Scientist: The surface this nanobody covers is a helical, largely hydrophobic face of an RNA polymerase sigma-70 region 2 domain-containing protein from Cytophagales.

The target is: MKNEELFLKKLIQNDKAAVKEIFQANVPLLLKYGHRFTNDVSLVDECLVAVFIDLWKNRATLAQNKSIKIYLLETLRHKIEEKLSQLQLKRA

The starting nanobody is: QVQLVESGGGSVQAGGSLRLSCAASGQTFFVFKMGWFRQAPGKEREGVAALHLFTGSTYYADSVKGRFTVSLDNAKNTVYLQMNSLKPEDTALYYCAASTLYRLGSLTPEYYSYWGQGTQVTVSA

Modelled complex:
């Protein structure tokens, strides 16, 4: 609770270091999860970067009701699925 | 947009040391890696050393391992290259570069989107 309150306060204050730290702490999980969908290292890396951008953009709304871990995993899955769908269309 | 300014180049005798600096400004929040590249006349640009700004991981070309050290001063958005035990073959124009990719191409120039103007390093026998 106290750590969650401090993190939420930093998010509201646009603390870039806090956003970087929470993203970095979750990168091992995100990479493990992302590679369940594809072995394409470049694709997962691109999607991981897109997740960081989305975390920054949506930082204020995340403070309201969502687990950061769940948000990051869901966002990564959506980005990967979108990229894989685009690749399937190009190959067909 | 990211601007990179190198400094610290110069001439030294073989065995000497130099410290290069690269100050980054602009939209640096989305920069994941900064690296040092070099190009001697008539040769292709090659990766020398790189640092991941999020993980702190460092990468070195085999030819410079044990002699060069890359480091970061977060407060100044500045990356350094400490070059010790310099050899004549280290003579080159040294470039600082920045990448918005997380893992790929730590020493691969094609994965770096922002480049400085370069600083000359000359090592005499």
């Amino acid at each position: 609770m106290k750590n969650e309150e401090l993190f939420l306060k930093k998010l509201i204050q646009n603390d870039k270091a806090a956003v970087k730290e929470i993203f970095q702490a979750n990168v091992p999980l995100l990479l493990k999860y992302g590679h369940r969908f594809t072995n394409d290292v470049s694709l997962v890396d691109e999607c991981l970067v897109a997740v960081f951008i989305d975390l920054w953009k949506n930082r204020a709304t995340l403070a309201q009701n969502k687990s950061i871990k769940i948000y990051l995993l869901e966002t990564l899955r959506h980005k990967i699925e979108e990229k894989l769908s685009q690749l399937q269309l190009k190959r067909a | 947009q990211v601007q990179l300014v190198e400094s610290g180049g110069g001439s030294v005798q073989a065995g000497g040391s130099l410290r290069l600096s690269c100050a980054a400004s602009g939209q640096t929040f989305f920069v994941f890696k900064m690296g040092w590249f070099r190009q001697a006349p008539g040769k292709e640009r090659e990766g020398v050393a790189a640092l991941h700004l999020f993980t702190g991981s460092t990468y070195y070309a085999d030819s410079v391992k044990g002699r060069f050290t890359v480091s970061l001063d977060n407060a100044k958005n500045t990356v350094y290259l400490q070059m010790n035990s310099l050899k004549p073959e280290d003579t080159a124009l040294y470039y600082c570069a920045a990448s918005t990719l997380y893992r790929l191409g730590s020493l691969t120039p094609e994965y770096y989107s922002y480049w400085g103007q370069g600083t000359q390093v000359t090592v005499s026998a």

Colleague: The structures here are computed, and so is every outcome, which comes from comparing modelled interfaces rather than from measurement. Numbering is sequential along each chain, without an antibody scheme.

The binder's Phe29, Phe30 and Phe32 in CDR1 and Phe54 in CDR2 gather around target Phe52, while CDR3 lies around target Asp45. Each mutant is compared with the template, the best design so far.

Scientist: Should I expect Y102W to leave binding intact, or change it?

Colleague: Change it, for the worse, in the prediction. In CDR3, Tyr102 touches target Phe23, Val27 and Leu48 and makes a backbone hydrogen bond to Asp45. The bulkier tryptophan rests against Asp45, Leu48 and Val49 instead, without that bond.

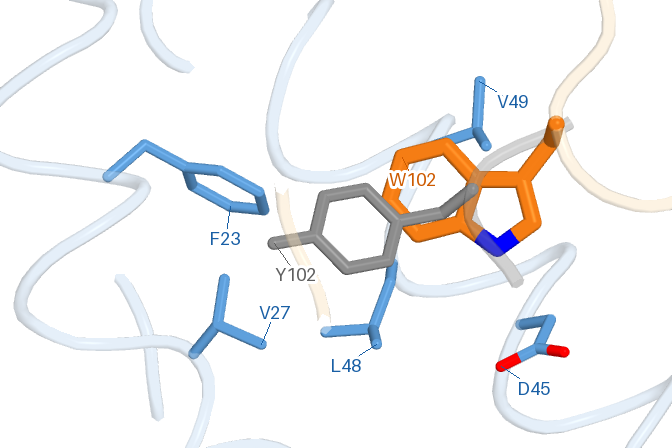
Y102W is shown with the old side chain gray, the new one orange, and target Phe23, Val27, Asp45, Leu48 and Val49 blue. Dashes in these pictures mark polar contacts in a single prediction; the text follows the consensus of the predictions, so the two can differ.

Scientist: How does R103H affect the thermodynamic favourability of binding?

Colleague: It is predicted to be about the same, so the template stays. Histidine gives up this CDR3 arginine's salt bridge to target Asp45 and hydrogen bond to His35. It keeps the Leu31 contact and backbone bond to Asp45, which may matter more.

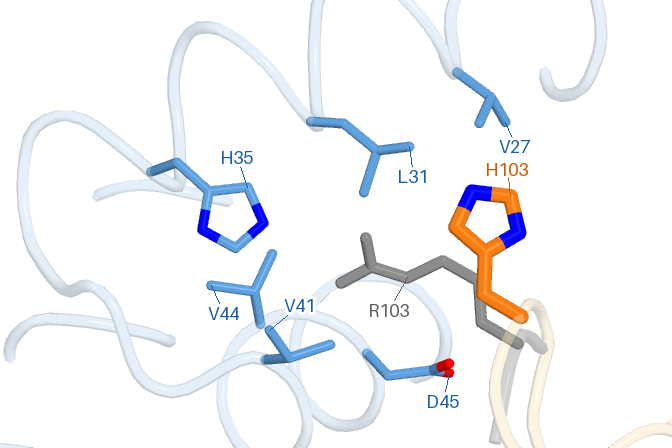
R103H is shown with target Leu31, His35 and Asp45.

Scientist: True or false: F30D with Y102F would cost some binding.

Colleague: True, much of the predicted binding is lost. Binder Phe30 normally lies against target Phe52, Ile53 and Trp56, an unwelcoming patch for a charge. The mutant cannot be placed reliably, though, and neither substitution can be blamed alone.

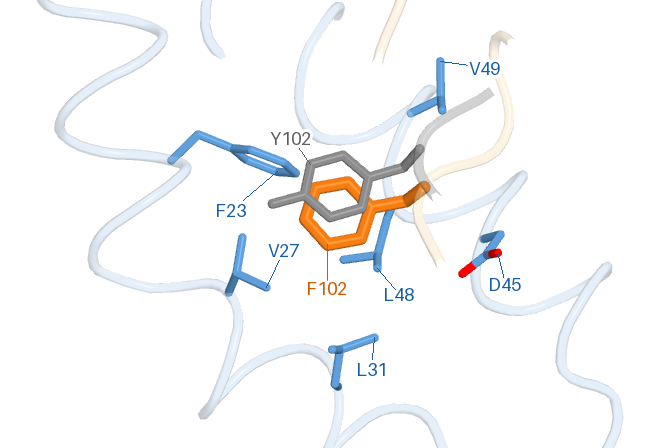
Y102F is shown with target Phe23, Val27 and Leu48.

Scientist: Any binding penalty from S113K?

Colleague: None; it's a large predicted bonus, and this mutant becomes the template. Neither serine nor lysine at this CDR3 position holds a steady target contact. Elsewhere, binder Thr100 gains target Val49 and binder Leu101 gains Asp45 and Glu46, while binder Phe54 and Tyr102 leave Phe23. Lysine may act indirectly, by shifting the loop.

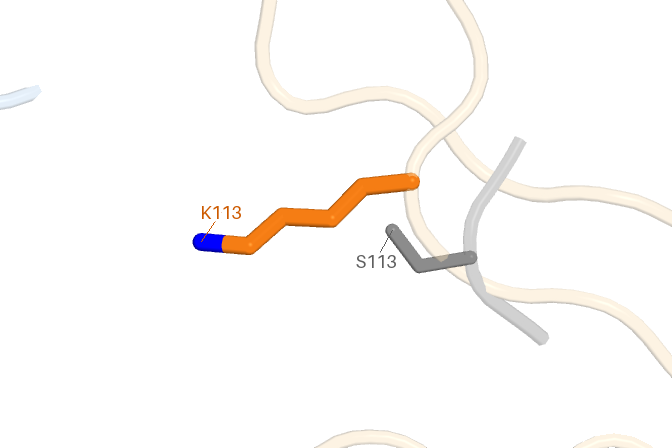
S113K is shown with no target residue near enough to draw.

Scientist: On this template, is Y102W tolerated without loss of affinity?

Colleague: No, predicted affinity falls sharply. Tryptophan keeps target Val27 and Leu48, adding Phe23 and a backbone bond to Asp45. However, its CDR3 neighbours lose packing against target Val49, Glu46 and Asp45, so the larger ring may fit at their expense here.

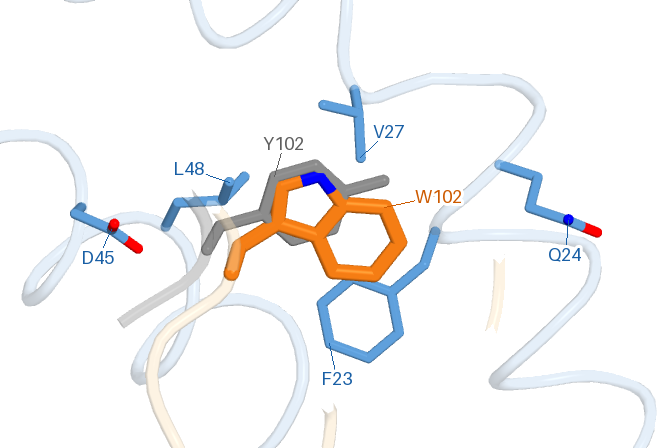
Y102W is shown with target Phe23, Val27, Asp45 and Leu48.

Scientist: Quick sanity check on L104G: gain, loss, or wash?

Colleague: A large predicted loss. Leu104 in CDR3 covers target Val41 and Ser42 and makes a backbone bond to Asp45. Glycine holds none of these steadily, suggesting that leucine anchors this end of the interface.

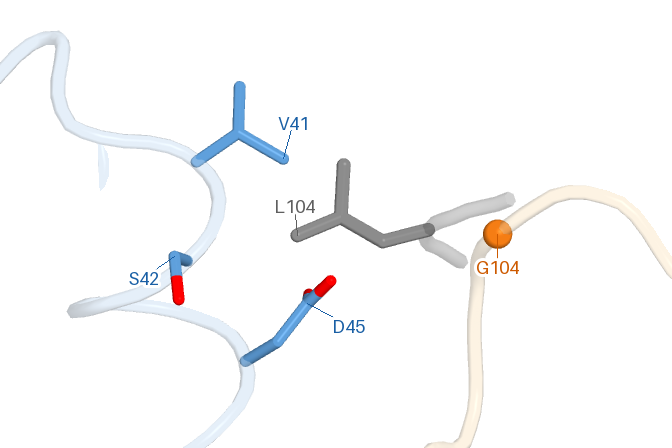
L104G is shown with target Val41, Ser42 and Asp45.

Scientist: Should I expect F30L with R103L to change binding?

Colleague: Expect it to stay about intact, and the template is unchanged. Binder Leu30 keeps target Phe52 and Ile53 but misses Trp56. Binder Leu103 loses His35 and the salt bridge, keeps Leu31 and the backbone bond, and adds Leu48. New hydrophobic contact may offset the losses.

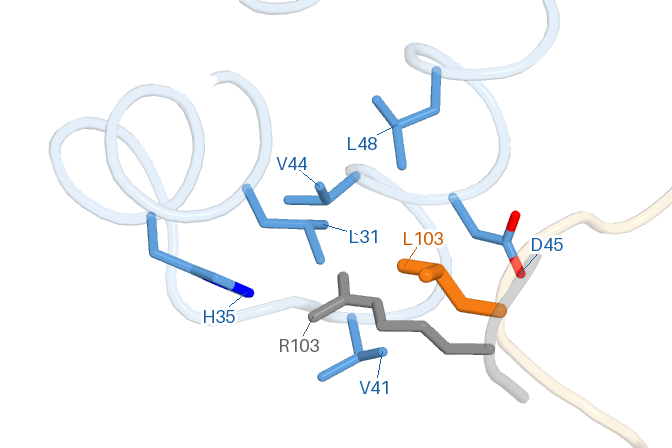
R103L is shown with target Leu31, His35, Asp45 and Leu48.

Scientist: What does F30Y do to the favourability of binding?

Colleague: It goes down steeply in the prediction. Tyrosine retains target Phe52 and Ile53 but loses Trp56, and binder Phe32 loses Phe23. The added hydroxyl probably suits this hydrophobic patch poorly.

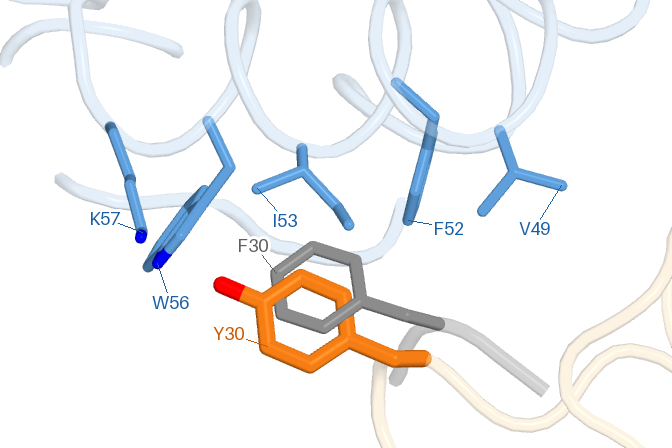
F30Y is shown with target Phe52, Ile53 and Trp56.

Scientist: True or false: T100L with L104R would weaken binding.

Colleague: True, and the predicted loss is large. Binder Leu100 only grazes target Val49, where threonine sits snugly. Binder Arg104 keeps Val41 and hydrogen-bonds to Ser42, but its neighbour Leu101 loses target Asp45 and Glu46. Either substitution could be unsettling the loop.

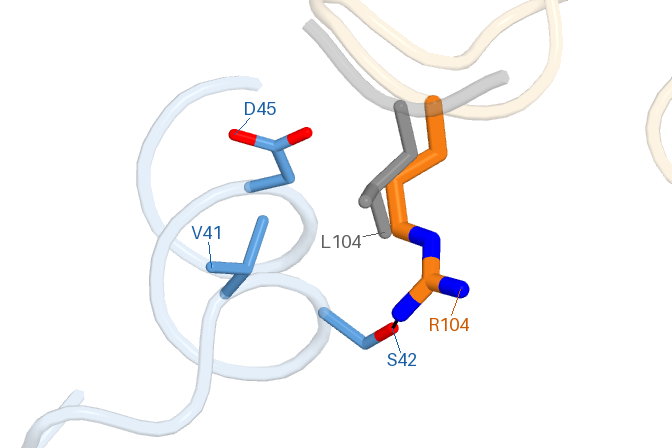
L104R is shown with target Val41, Ser42 and Asp45.

Scientist: Any penalty from F30D with R103Y?

Colleague: Yes, a heavy predicted penalty. Binder Asp30 touches only target Ile53, abandoning Phe52 and Trp56. Binder Tyr103 trades His35 and the salt bridge for Val27 and Leu48. A carboxylate beside a hydrophobic patch is a plausible cause, but the pair doesn't isolate it.

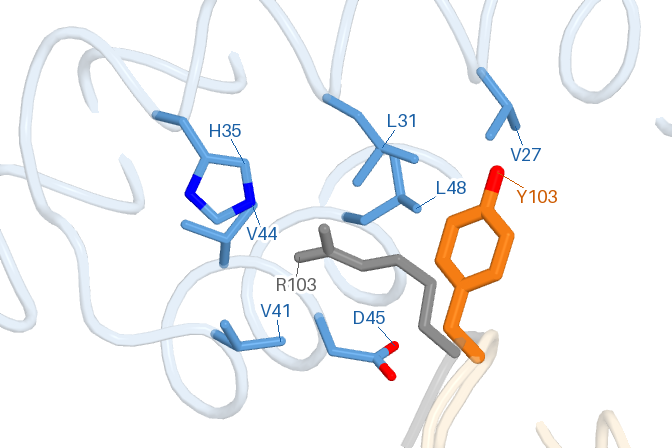
R103Y is shown with target Val27, Leu31, Asp45 and Leu48.

Scientist: Is L104A tolerated without loss of affinity?

Colleague: No, modelled affinity drops greatly. Alanine preserves the backbone bond to target Asp45 but no longer reaches Val41 or Ser42. Together with the glycine mutant, this suggests that the leucine side chain itself matters.

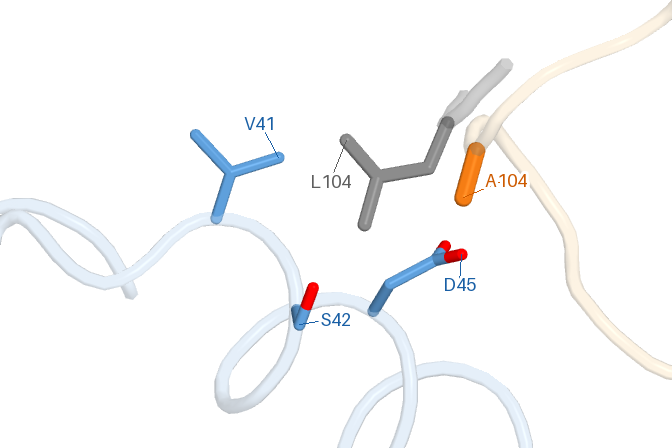
L104A is shown with target Val41, Ser42 and Asp45.

Scientist: Quick check on Y102F with R103Y: gain, loss, or wash?

Colleague: A predicted loss. Binder Phe102 adds target Phe23 and a backbone bond to Asp45, while binder Tyr103 gives up His35 and the salt bridge. Nearby CDR3 contacts with target Val49 and Asp45 also disappear, and each substitution's share is unclear.

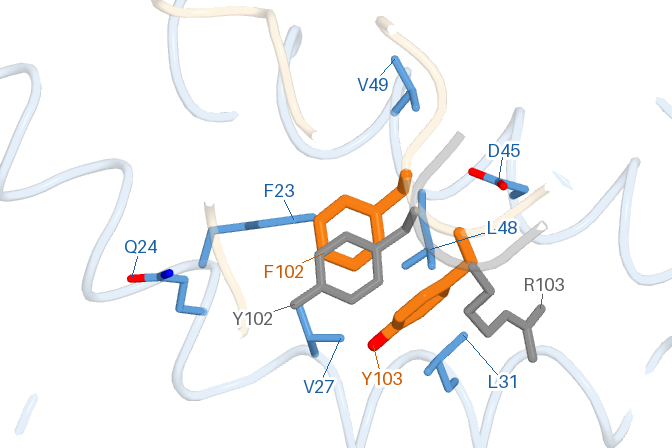
Y102F and R103Y are shown with target Phe23, Val27, Leu31 and Asp45.

Scientist: Would F30G leave binding intact, or change it?

Colleague: Change it, for the worse, as modelled. The ring's contacts with target Phe52, Ile53 and Trp56 give way to a faint brush with Val49 and Phe52. Glycine costs less than tyrosine, so a gap may be easier to bear here than an ill-fitting polar group.

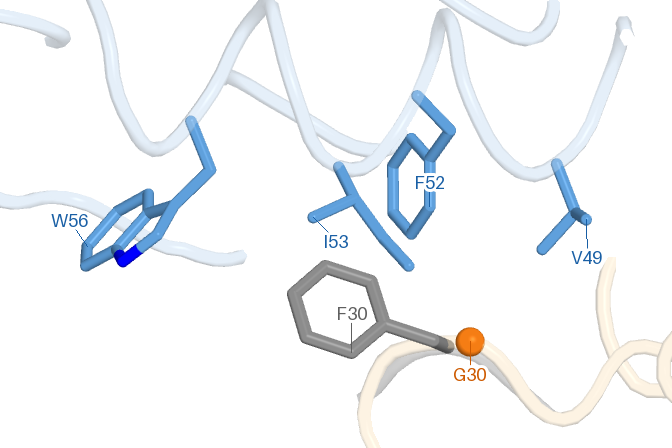
F30G is shown with target Val49, Phe52, Ile53 and Trp56.

Scientist: How is the favourability of binding affected by T55D with Y112F?

Colleague: It is predicted to go far down. Position 55 in CDR2 only skims target Gln24 with either residue, and position 112 in CDR3 has no lasting contact. Other binder residues lose contacts with target Trp56, Phe23 and Val49, but those at the substituted sites don't explain the drop.

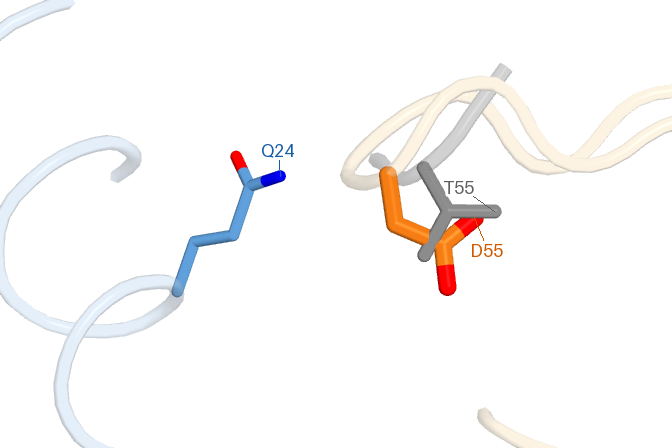
T55D is shown with target Gln24.

Scientist: True or false: F30L with F32W would cost some binding.

Colleague: True, a great deal in the prediction. Binder Leu30 keeps only target Ile53, binder Trp32 exchanges Val49 for Lys20, and binder Phe54 loses Phe52. The cluster around target Phe52 seems disturbed, perhaps by tryptophan's bulk, though F32W is not isolated.

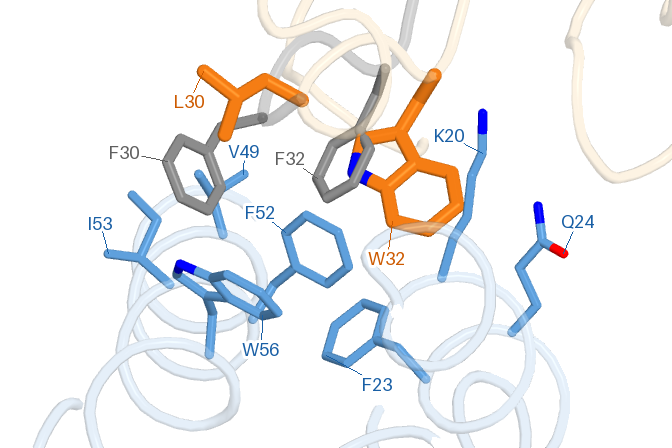
F30L and F32W are shown with target Lys20, Phe23, Phe52 and Ile53.

Scientist: Any binding penalty from T100Q with Y102W?

Colleague: None; it's a predicted bonus, and this mutant becomes the template. Binder Gln100 holds target Val49, while binder Trp102 adds Phe23 and Gln24 to Val27 and Leu48, with nothing lost elsewhere. Y102W alone does badly on the same template, so glutamine appears to accommodate the larger ring, perhaps through its longer reach. Its effect without tryptophan is unknown.

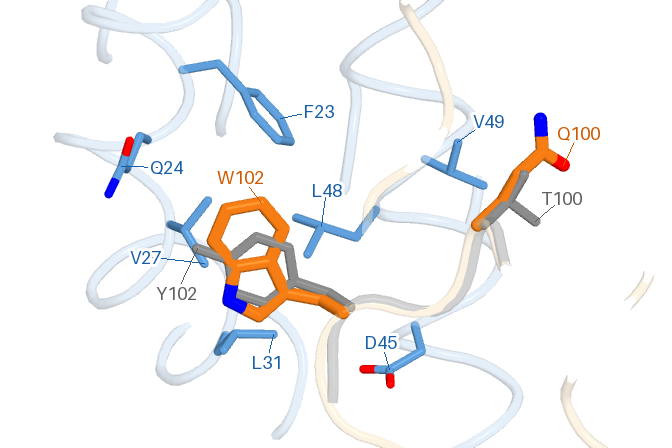
T100Q and Y102W are shown with target Phe23, Gln24, Val27, Leu48 and Val49.

Scientist: Is F32A with R103F tolerated without loss of affinity?

Colleague: No, computed affinity is much lower. Binder Ala32 loses the ring's hold on target Phe23, Val49 and Phe52. Binder Phe103 swaps His35 and the salt bridge for Val27 and Leu48. Since position 103 accepts some other residues, I suspect the missing ring, but the effects aren't separated.

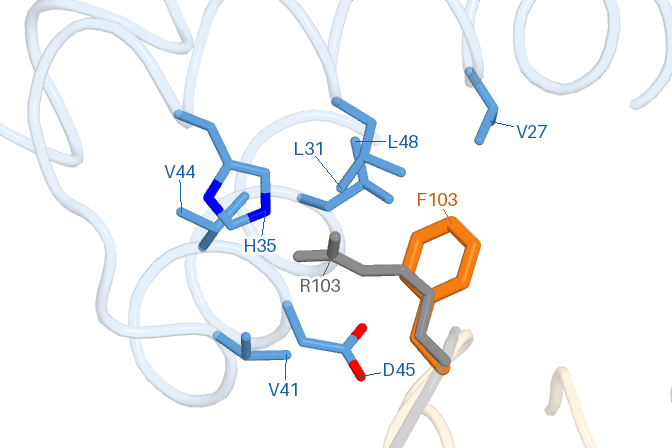
R103F is shown with target Val27, Leu31, Asp45 and Leu48.

Scientist: Quick check on F54T: gain, loss, or wash?

Colleague: A large predicted loss. Binder Phe54 spans target Lys20, Gln24 and Phe52, with a backbone bond to Gln24. Threonine touches only Gln24 and loses the bond, probably being too short to bridge these residues.

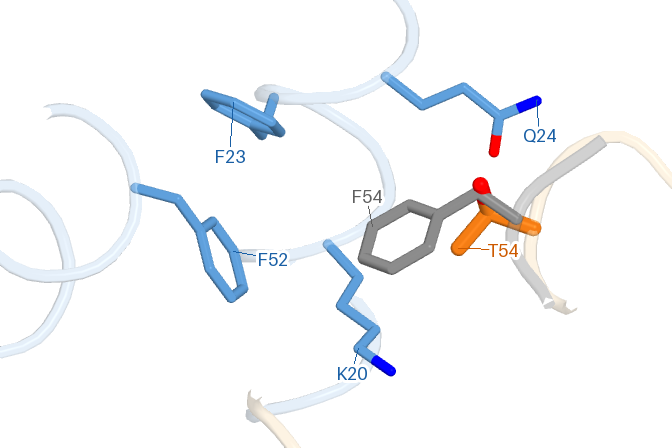
F54T is shown with target Lys20, Phe23, Gln24 and Phe52.

Scientist: Which design comes out best overall?

Colleague: The one carrying S113K, T100Q and Y102W, predicted to bind far better than the start, with a confidently modelled interface.

Its sequence is: QVQLVESGGGSVQAGGSLRLSCAASGQTFFVFKMGWFRQAPGKEREGVAALHLFTGSTYYADSVKGRFTVSLDNAKNTVYLQMNSLKPEDTALYYCAASQLWRLGSLTPEYYKYWGQGTQVTVSA

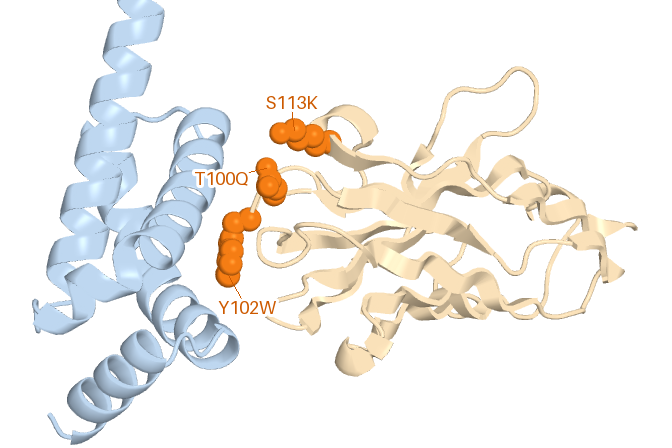
The final complex is shown with the target pale blue, the binder pale orange, and the side chains that differ from the start as orange spheres.

Scientist: So what does this target want from a binder?

Colleague: The predictions favour phenylalanines at binder positions 30, 32 and 54 around target Phe52, alongside binder Phe29, which is never varied. Shrinking them or adding polarity is best avoided, although leucine at 30 passes in one pairing. Tryptophan at 32 fares badly in its only pairing.

In CDR3, they favour Leu104 against target Val41 and Ser42, rather than glycine or alanine, and backbone bonds to target Asp45. Binder position 103 is more forgiving, and its salt bridge appears dispensable. Tryptophan at 102 is favoured with glutamine at 100 but not with threonine, so those positions are best chosen together. Lysine at 113 is strongly favoured even without a steady contact of its own.